# An antibody Fv against a helical face of a TetR family protein

The chemical problem at this site is a mixed surface. Small and nonpolar residues on neighbouring helices lie among glutamates and arginines, so a binder has to cover greasy patches without stranding charges away from water. The target is a TetR family transcriptional regulator C-terminal domain-containing protein from an unclassified Caballeronia. All structures and binding effects here come from computation, and none has been measured.

Target sequence: MSVKPAEGTRSRDPEARKRKLIDAAIVSIGEIGYNDVTVDTISETAGISRGLIGHYFKGKDQLLLEAVKTVAAEIGASTRKAVSAAGEDAVARLYATARASFGKPAFTEAHACVWAALAGNAGWSPELTQLYHELWTGYREALARLFERAAQTRGIELDARLAALTFTHLIEGLWVGWVADSTEISRQRAESACLTYLDAIFKQP

Starting Fv: VH: QVQLQQSGAELSKPGASVKMSCKASGYTFTRYFMHWIKQRPGQGLEWIGYINTGSGNTEYNQNFKDKATLTADKSSSTAYMELSSLTSEDSAVYYCARLLSGQSYWGQGTTLTVSS VL: DIQLTQSPSSLAVSAGDNVTMSCKSSQSLEYPFPEMNKLAWYQQKPGQSPKLLIYWALSRASGVPDRFTGSGSGTDFTLTISRVQVEDLAIYYCHQSLEGHTFGGGTKLEIK

Co-folded model of the target and the binder:
């Protein structure tokens, strides 16, 4: 399901052209907001005709779905790398997850706008509803297991599933909130909010 | 309360077509994909495809692109699958299903027998 | 196309035994975040529709007894049934939903 740009791929490759359209959709969403994005704005950004967009995708909604998949893949790859680098300590892995969720290069204003578009539209499209459910249910389940291990490692009593629910939607809420109020919510403040939540759990007496 | 009620058993001849149905209740029909799965006697499960019940857009397993046609009727909350150019390889139980991670609802199955 | 290979194709055990069955994917099912593997396990009892047991490789579906345990990641996955009961007689299928949908060939569990 993840679609990454293939390194070295040129415009003659149909997959490279599809990726160019997806990248243009992400840029357009970031520049003018999802509600104002059209096939025309994507066509202009990518330098690709409306007819050719229809060849690869069945309209704007399909392109948003692919944009979300691409953003999720990029942040997921960054998170996997950070978690792996943190070693086997479950607590360290939770902190690595928090930092990677707001880290460059995977996190940008365009990416935050894509997340906000997904959250705002999930209830109205089977494709987006399914993607939202799959992403966050899987994420919460993985984090619940990680919180359980972390609590066991530190000998503390914790409702790991509730902690995972809180942590997951704190991250989502900060991504969405950044779109709505980037002057008050910086990347650094959003990261600090998540780290403070983890501190409240794992650094308490 | 989610229920998927499939149409009754079918007996058909080679070369014919058959259309079977899956009526959904207990949820908003147009908000979820409807999947179709084939299971030949004594064999495993094979995904045929799904339909976006709101838009009518479909995705098919490559093996079924020239065999199956998926449609849906929003007003009756019913999904349909038509199988064409029937052969004995099409004799199977066919399920409709609403599949989402952590949530899985299946119809009772429709048995199709293709015999000469 | 993602292929799933299940083994063994069948096994017969006594009630109370522990059993393990395998599902191998032709490519990693981990996406997009760490430990999110798009692999499910289904149980199909004779004459019945499939029933979801495990999703995201490790999570039990609602109402599934804790003697059913999923494990594994990436390409290698395992379903373990502890203290097998007579009602566990079924065929067990793994299922991937990362790219399209694929079911494994199944493992038939028989109770002696």
């Amino acid at each position: 399901m993840s679609v990454k740009p293939a390194e070295g791929t040129r415009s003659r490759d149909p997959e490279a052209r599809k990726r160019k359209l997806i990248d243009a959709a992400i840029v357009s969403i970031g520049e003018i907001g999802y509600n104002d994005v059209t096939v025309d704005t994507i066509s202009e950004t990518a330098g690709i005709s409306r007819g050719l967009i229809g060849h690869y995708f069945k309209g704007k909604d399909q392109l948003l779905l692919e944009a979300v998949k691409t953003v999720a893949a990029e942040i997921g790859a960054s998170t996997r790398k950070a978690v792996s680098a943190a070693g086997e300590d479950a607590v360290a892995r939770l902190y690595a997850t928090a930092r990677a969720s707001f880290g460059k290069p995977a996190f940008t204003e365009a990416h935050a706008c894509v997340w906000a578009a997904l959250a705002g539209n999930a209830g109205w499209s089977p494709e987006l509803t399914q993607l939202y459910h799959e992403l966050w249910t899987g994420y919460r389940e993985a984090l619940a297991r990680l919180f359980e291990r972390a609590a066991q490692t530190r000998g503390i009593e914790l409702d790991a599933r509730l902690a995972a629910l809180t942590f997951t939607h704190l991250i989502e809420g900060l991504w969405v909130g950044w779109v709505a109020d980037s002057t008050e919510i910086s990347r650094q403040r959003a990261e600090s909010a998540c780290l403070t939540y983890l501190d409240a759990i794992f650094k308490q007496p | 309360q989610v229920q998927l009620q499939q149409s009754g058993a079918e007996l058909s001849k080679p070369g014919a077509s058959v259309k079977m149905s899956c009526k959904a209740s207990g949820y908003t029909f147009t908000r979820y994909f409807m999947h179709w799965i084939k299971q030949r006697p004594g064999q495993g499960l094979e995904w045929i495809g799904y339909i976006n019940t709101g838009s009518g857009n479909t995705e098919y397993n490559q093996n079924f692109k020239d065999k199956a046609t998926l449609t849906a009727d929003k007003s009756s909350s019913t999904a349909y699958m038509e199988l064409s150019s029937l052969t004995s390889e099409d004799s199977a139980v066919y399920y409709c299903a609403r599949l989402l991670s952590g949530q899985s609802y299946w119809g009772q199955g429709t048995t199709l027998t293709v015999s000469s | 196309d993602i292929q799933l290979t299940q083994s063994p194709s069948s096994l017969a055990v006594s009630a109370g035994d522990n059993v393990t069955m395998s599902c191998k994917s032709s490519q990693s099912l981990e996406y997009p975040f760490p430990e999110m593997n798009k692999l499910a396990w289904y149980q199909q009892k004779p004459g019945q529709s499939p029933k979801l047991l495990i999703y995201w490789a490790l999570s039990r579906a609602s109402g599934v007894p804790d003697r059913f345990t999923g494990s594994g990641s990436g390409t290698d996955f395992t379903l373990t049934i502890s203290r097998v009961q007579v009602e566990d007689l079924a065929i067990y299928y793994c299922h991937q939903s990362l790219e399209g949908h694929t079911f494994g060939g199944g493992t038939k569990l028989e109770i002696k």

The prefixes H: and L: mark the binder's heavy and light chains, each numbered sequentially, and residues without a prefix belong to the target. Each variant is made from the best design so far and compared with it.

## CDR-H3 and the surrounding loops

The first substitution is H:L100->M in CDR-H3, where leucine rests against Q130 and H133. This change is predicted to hurt binding. Methionine reaches the same residues, while L:E30 gains a salt bridge to R80 and L:P34 loses V83. A flexible, unbranched chain may fill this spot less well than leucine, though the contacts do not settle it.

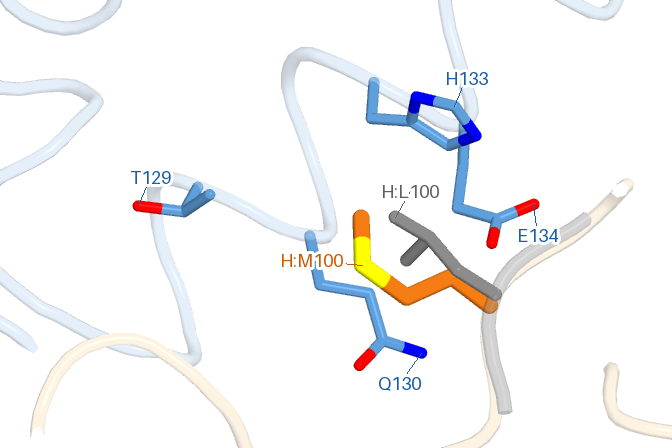
H:L100->M near Q130 and H133, with the old side chain gray, the new one orange and target residues blue. In every panel, a dashed line is a polar contact in that particular model; the discussion ignores those that don't recur across predictions.

H:L100->F+L:M36->I changes that leucine together with a CDR-L1 methionine lying on L135, G138 and Y139. With this pair, the binder is expected to hold the target far less firmly. No reliable pose emerges. The larger ring or the branched isoleucine could crowd a helix, but their effects cannot be separated.

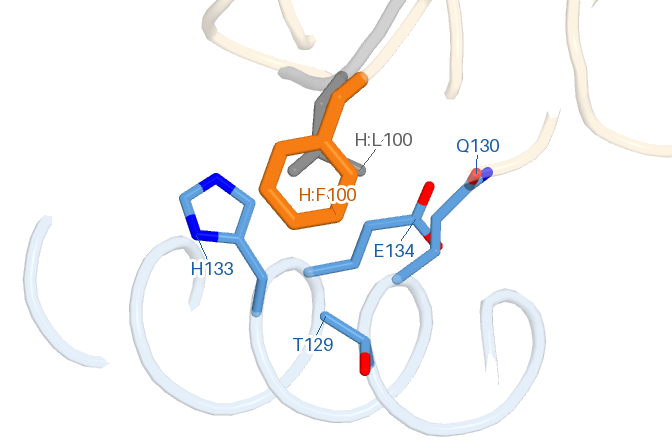
H:L100->F beside T129, Q130, H133 and E134.

Consider H:T30->N, at a CDR-H1 threonine that only grazes P126. It leaves predicted binding about where it was. Asparagine also just brushes P126, so the position is probably too peripheral for this swap to matter. The threonine stays.

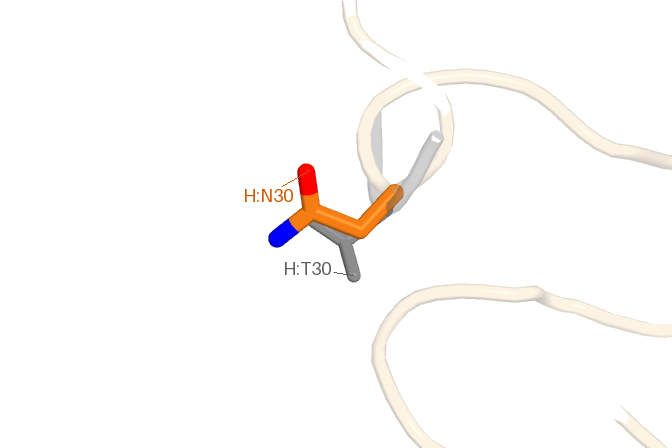
H:T30->N, with no target residue close enough to be drawn.

H:S101->H replaces a CDR-H3 serine that hydrogen bonds to H133 and E134 through its backbone and to E134 through its hydroxyl. In our computational screen, it is predicted to weaken binding greatly. The complex has no dependable pose, perhaps because an imidazole is too bulky this close to the helix.

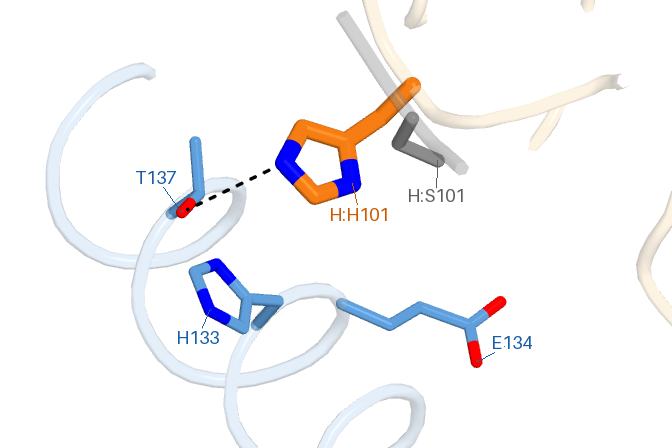
H:S101->H beside H133, E134 and T137.

H:L100->H+L:W56->N alters the leucine on Q130 and H133 and the CDR-L2 tryptophan covering E134, T137 and G138. The change hurts predicted binding badly, and the binder cannot be placed with confidence. Both substitutions trade nonpolar surface for polar groups, and either could be responsible.

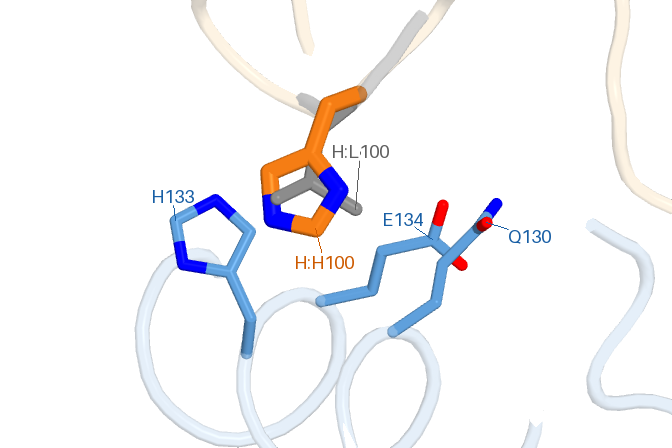
H:L100->H beside Q130, H133 and E134.

H:L100->N changes only the leucine that meets Q130 and H133. With it, the modelled binder holds the target much less firmly, and no trustworthy pose is found. Asparagine resembles leucine in shape but is polar, which suggests that this spot needs nonpolar packing despite its polar surroundings. The starting design remains the best design so far.

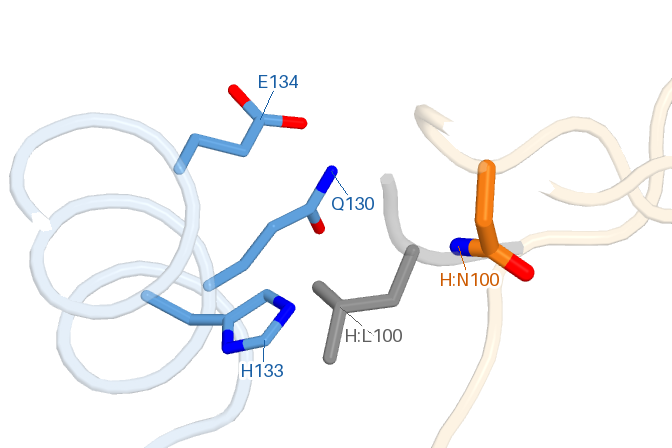
H:L100->N beside Q130, H133 and E134.

## CDR-L1 in the groove, and CDR-H1 at the edge

Consider L:F33->H, where phenylalanine sits between helices on I75, G76 and Y139. Computed binding is far worse, and the pose becomes uncertain. Histidine keeps a flat ring, but a smaller, more polar one that is probably costly to bury in this groove.

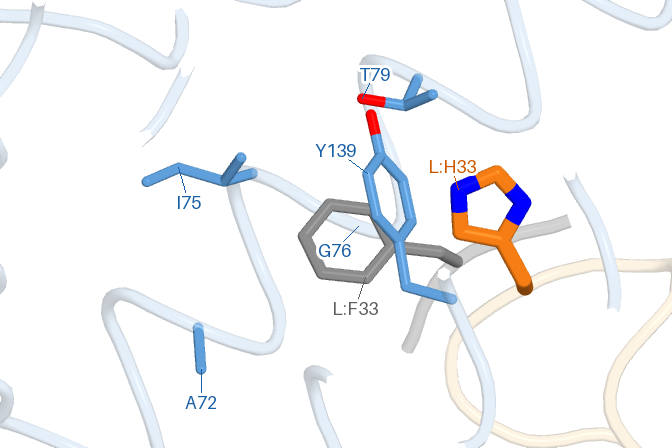
L:F33->H among A72, I75, G76, T79 and Y139.

In H:R31->L+L:P34->F, the CDR-H1 arginine starts out touching G123 and hydrogen bonding to its backbone, while the CDR-L1 proline lies on T79, R80 and V83. The pair is predicted to strengthen binding and is carried forward. The pose shifts: H:L31 packs against G123 and W124 with a backbone hydrogen bond to T129, and L:F34 covers L135, G138 and Y139. H:Y32 gains T129, while L:P32 loses A72 and L135. Added nonpolar burial is a plausible cause, but neither substitution can be credited alone.

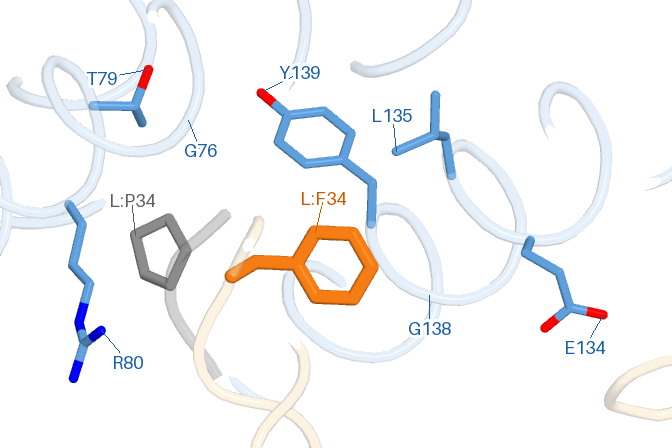
L:P34->F with G76, T79, R80, L135, G138 and Y139 nearby.

L:P32->L replaces a proline that now has no consistent contact with the target. The change helps predicted binding and joins the best design so far. Leucine reaches A72, A73 and L135, and its backbone hydrogen bonds to R80. L:F33 trades A72 and A73 for T79 and Y139, and L:F34 gains V83. Leucine likely fills a vacant nonpolar patch, and removing proline may help the loop settle.

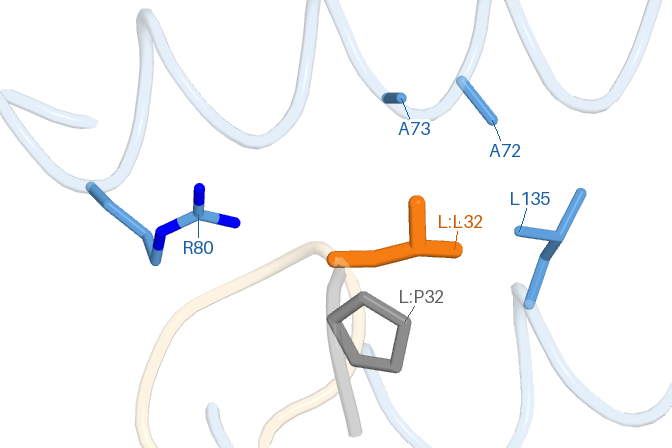
L:P32->L beside A72, A73, R80 and L135.

## The heavy-chain side of the interface

H:Y32->D replaces the CDR-H1 tyrosine resting on T129. With this substitution, the binder is predicted to grip the target far less firmly. Aspartate scarcely reaches P126, H:L31 loses W124, and H:L100 comes away from Q130 and H133. The ring probably supports this whole side of the interface, which a short, charged group cannot do.

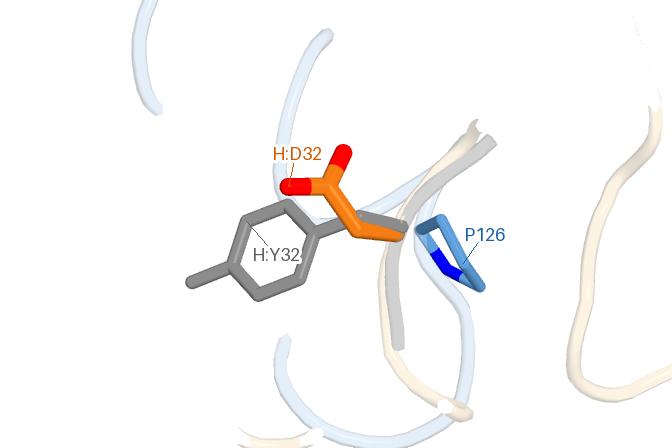
H:Y32->D near P126, with the old binder laid onto the new pose.

Consider H:S101->N, at the serine that hydrogen bonds to H133 and E134. It leaves predicted binding essentially unchanged and is not kept. Asparagine only skims Q130, H133 and E134, while L:Y31 picks up a hydrogen bond to E134 that may compensate. Histidine fared much worse here in an earlier design, so the tolerance may extend only to compact polar residues.

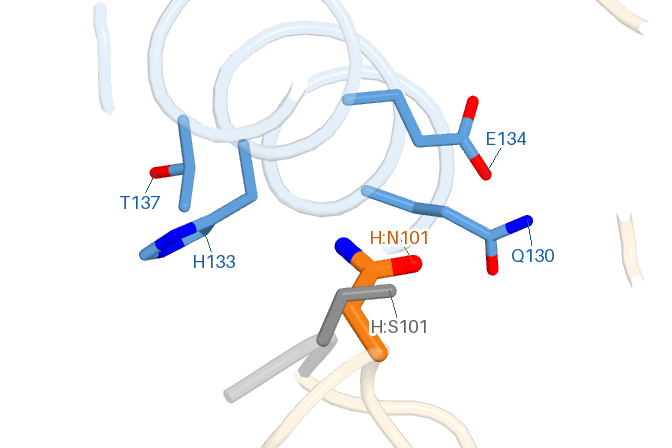
H:S101->N beside Q130, H133, E134 and T137.

## The tip of CDR-L1

L:F33->W enlarges the ring that now touches I75, G76, T79 and Y139. It is predicted to strengthen binding and is carried forward. Tryptophan keeps those contacts, adds L135 and G138, and hydrogen bonds to the backbone of E134 and L135. L:Y31 also takes over from H:S101 in hydrogen bonding to E134. The indole seems to span the groove, where the glycines leave room, while offering an NH that phenylalanine lacks. Histidine has an NH too, so the broad nonpolar face is probably needed as well.

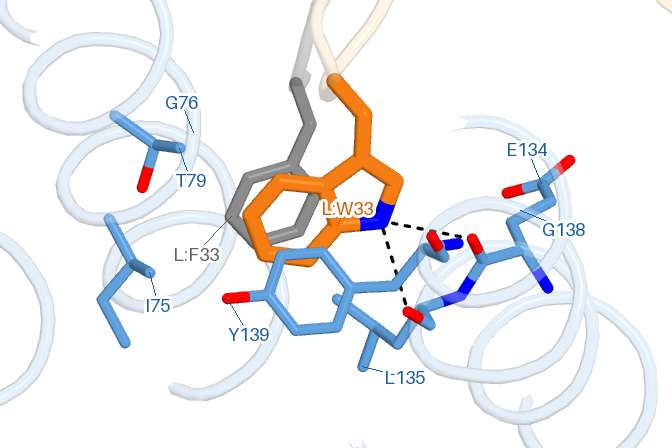
L:F33->W among I75, G76, T79, E134, L135, G138 and Y139.

L:W33->F+L:F34->N changes that groove-spanning tryptophan and its neighbour, which now lies on T79, V83, A142 and L146. The change hurts computed binding severely. L:F33 takes a different position, reaching A72, W115 and W136 without the indole's hydrogen bonds, and L:N34 touches only G138 and Y139. Giving up tryptophan should cost something, judging by the previous variant. Leaving the V83 and L146 patch uncovered may add to the loss, but that share is not isolated.

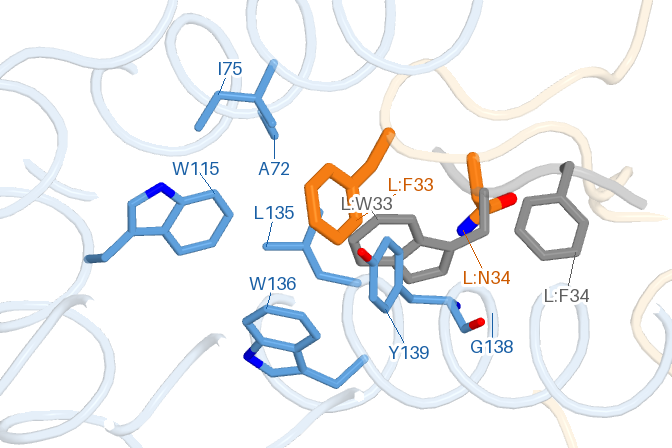
L:W33->F+L:F34->N near I75, W115, L135, W136, G138 and Y139, with the old binder laid onto the new pose.

L:F34->W puts a larger ring in place of the phenylalanine on T79, V83, A142 and L146. With it, the modelled binder holds the target about as firmly. Tryptophan adds Y139, L143 and a hydrogen bond to the A142 backbone, while L:S59 loses its bond to R145. The extra contacts bring no clear return, perhaps because phenylalanine already covers what matters. Phenylalanine is retained.

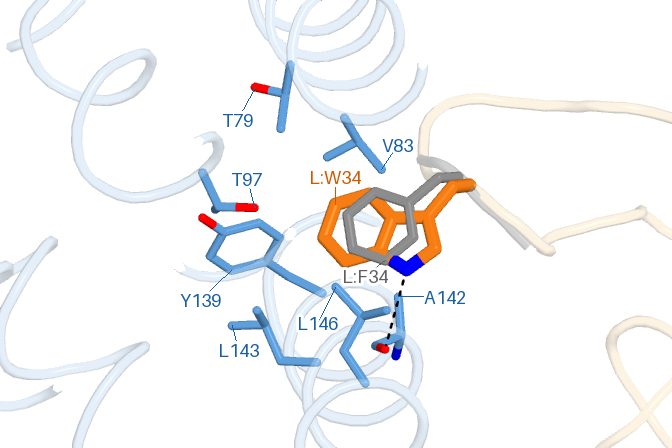
L:F34->W among T79, V83, Y139, A142, L143 and L146.

Consider L:L32->F, where leucine contacts A72, E134 and L135 and its backbone bonds to R80. Predicted binding worsens. Phenylalanine keeps A72, L135 and the R80 bond and reaches G76 and Y139, but L:Y31 loses E134 as H:S101 regains it. The ring may intrude on groove space that L:W33 already uses.

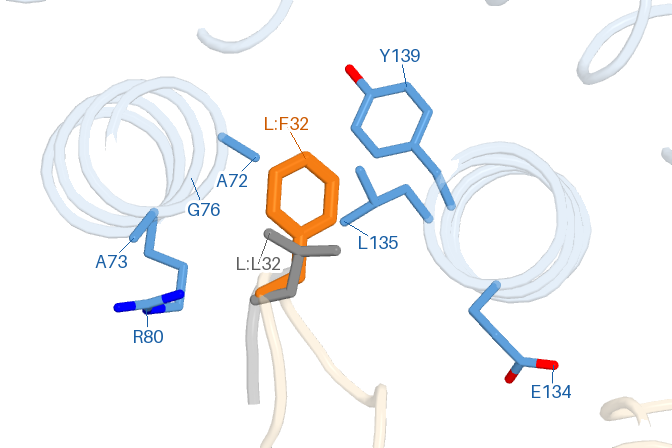
L:L32->F beside A72, G76, R80, E134, L135 and Y139.

L:L32->K puts a charge in place of the same leucine on A72, E134 and L135. It is predicted to weaken binding greatly. The pose moves, lysine makes only glancing contact with R80, and L:W33 loses I75. A positive charge likely fits poorly on a nonpolar patch next to an arginine.

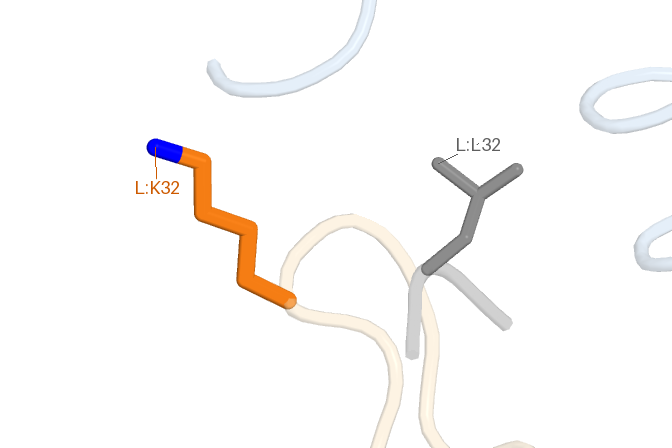
L:L32->K, with the old binder laid onto the new pose and no target residue close enough to be drawn.

## What the target asks of a binder

The best design overall carries H:R31->L+L:P32->L+L:F33->W+L:P34->F. It is predicted to bind far better than the start, with a confidently modelled interface.

Final Fv: VH: QVQLQQSGAELSKPGASVKMSCKASGYTFTLYFMHWIKQRPGQGLEWIGYINTGSGNTEYNQNFKDKATLTADKSSSTAYMELSSLTSEDSAVYYCARLLSGQSYWGQGTTLTVSS VL: DIQLTQSPSSLAVSAGDNVTMSCKSSQSLEYLWFEMNKLAWYQQKPGQSPKLLIYWALSRASGVPDRFTGSGSGTDFTLTISRVQVEDLAIYYCHQSLEGHTFGGGTKLEIK

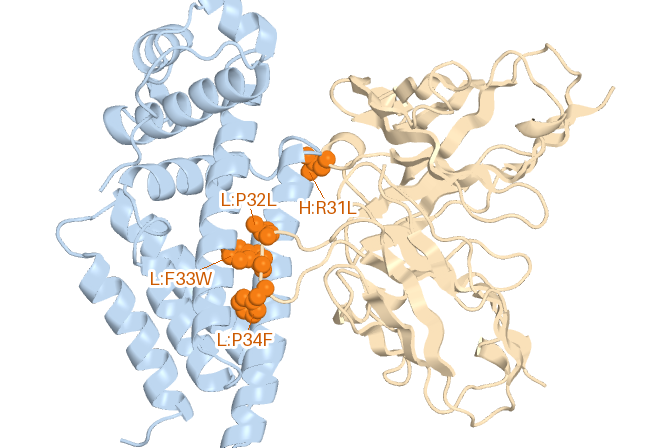
The final complex, with the target pale blue, the binder pale orange and side chains that differ from the start as orange spheres.

The predictions favor a nonpolar CDR-L1 tip fitted between the helices. That means leucine at L:32 against A72 and L135, tryptophan at L:33 across I75, G76, G138 and Y139, and phenylalanine or tryptophan at L:34 over V83, A142 and L146. On the heavy chain they favor leucine at H:100 and tyrosine at H:32. Leucine at H:31 accompanies a gain but is never tested alone. H:30 and H:101 each accept asparagine without benefit.

Around this core, the final model pairs L:E35 with R145 and R149, L:K38 with E134, and H:N52 with E127, and lays L:W56 along the helix from H133 to E141. None of these binder residues is varied by itself, so their importance is inferred from contacts.

The predictions argue against polar or charged replacements such as lysine at L:32, histidine at L:33, aspartate at H:32 and asparagine at H:100. They also disfavor methionine at H:100, histidine at H:101 and phenylalanine at L:32. Extra bulk appears to pay only where the target has unfilled room for it.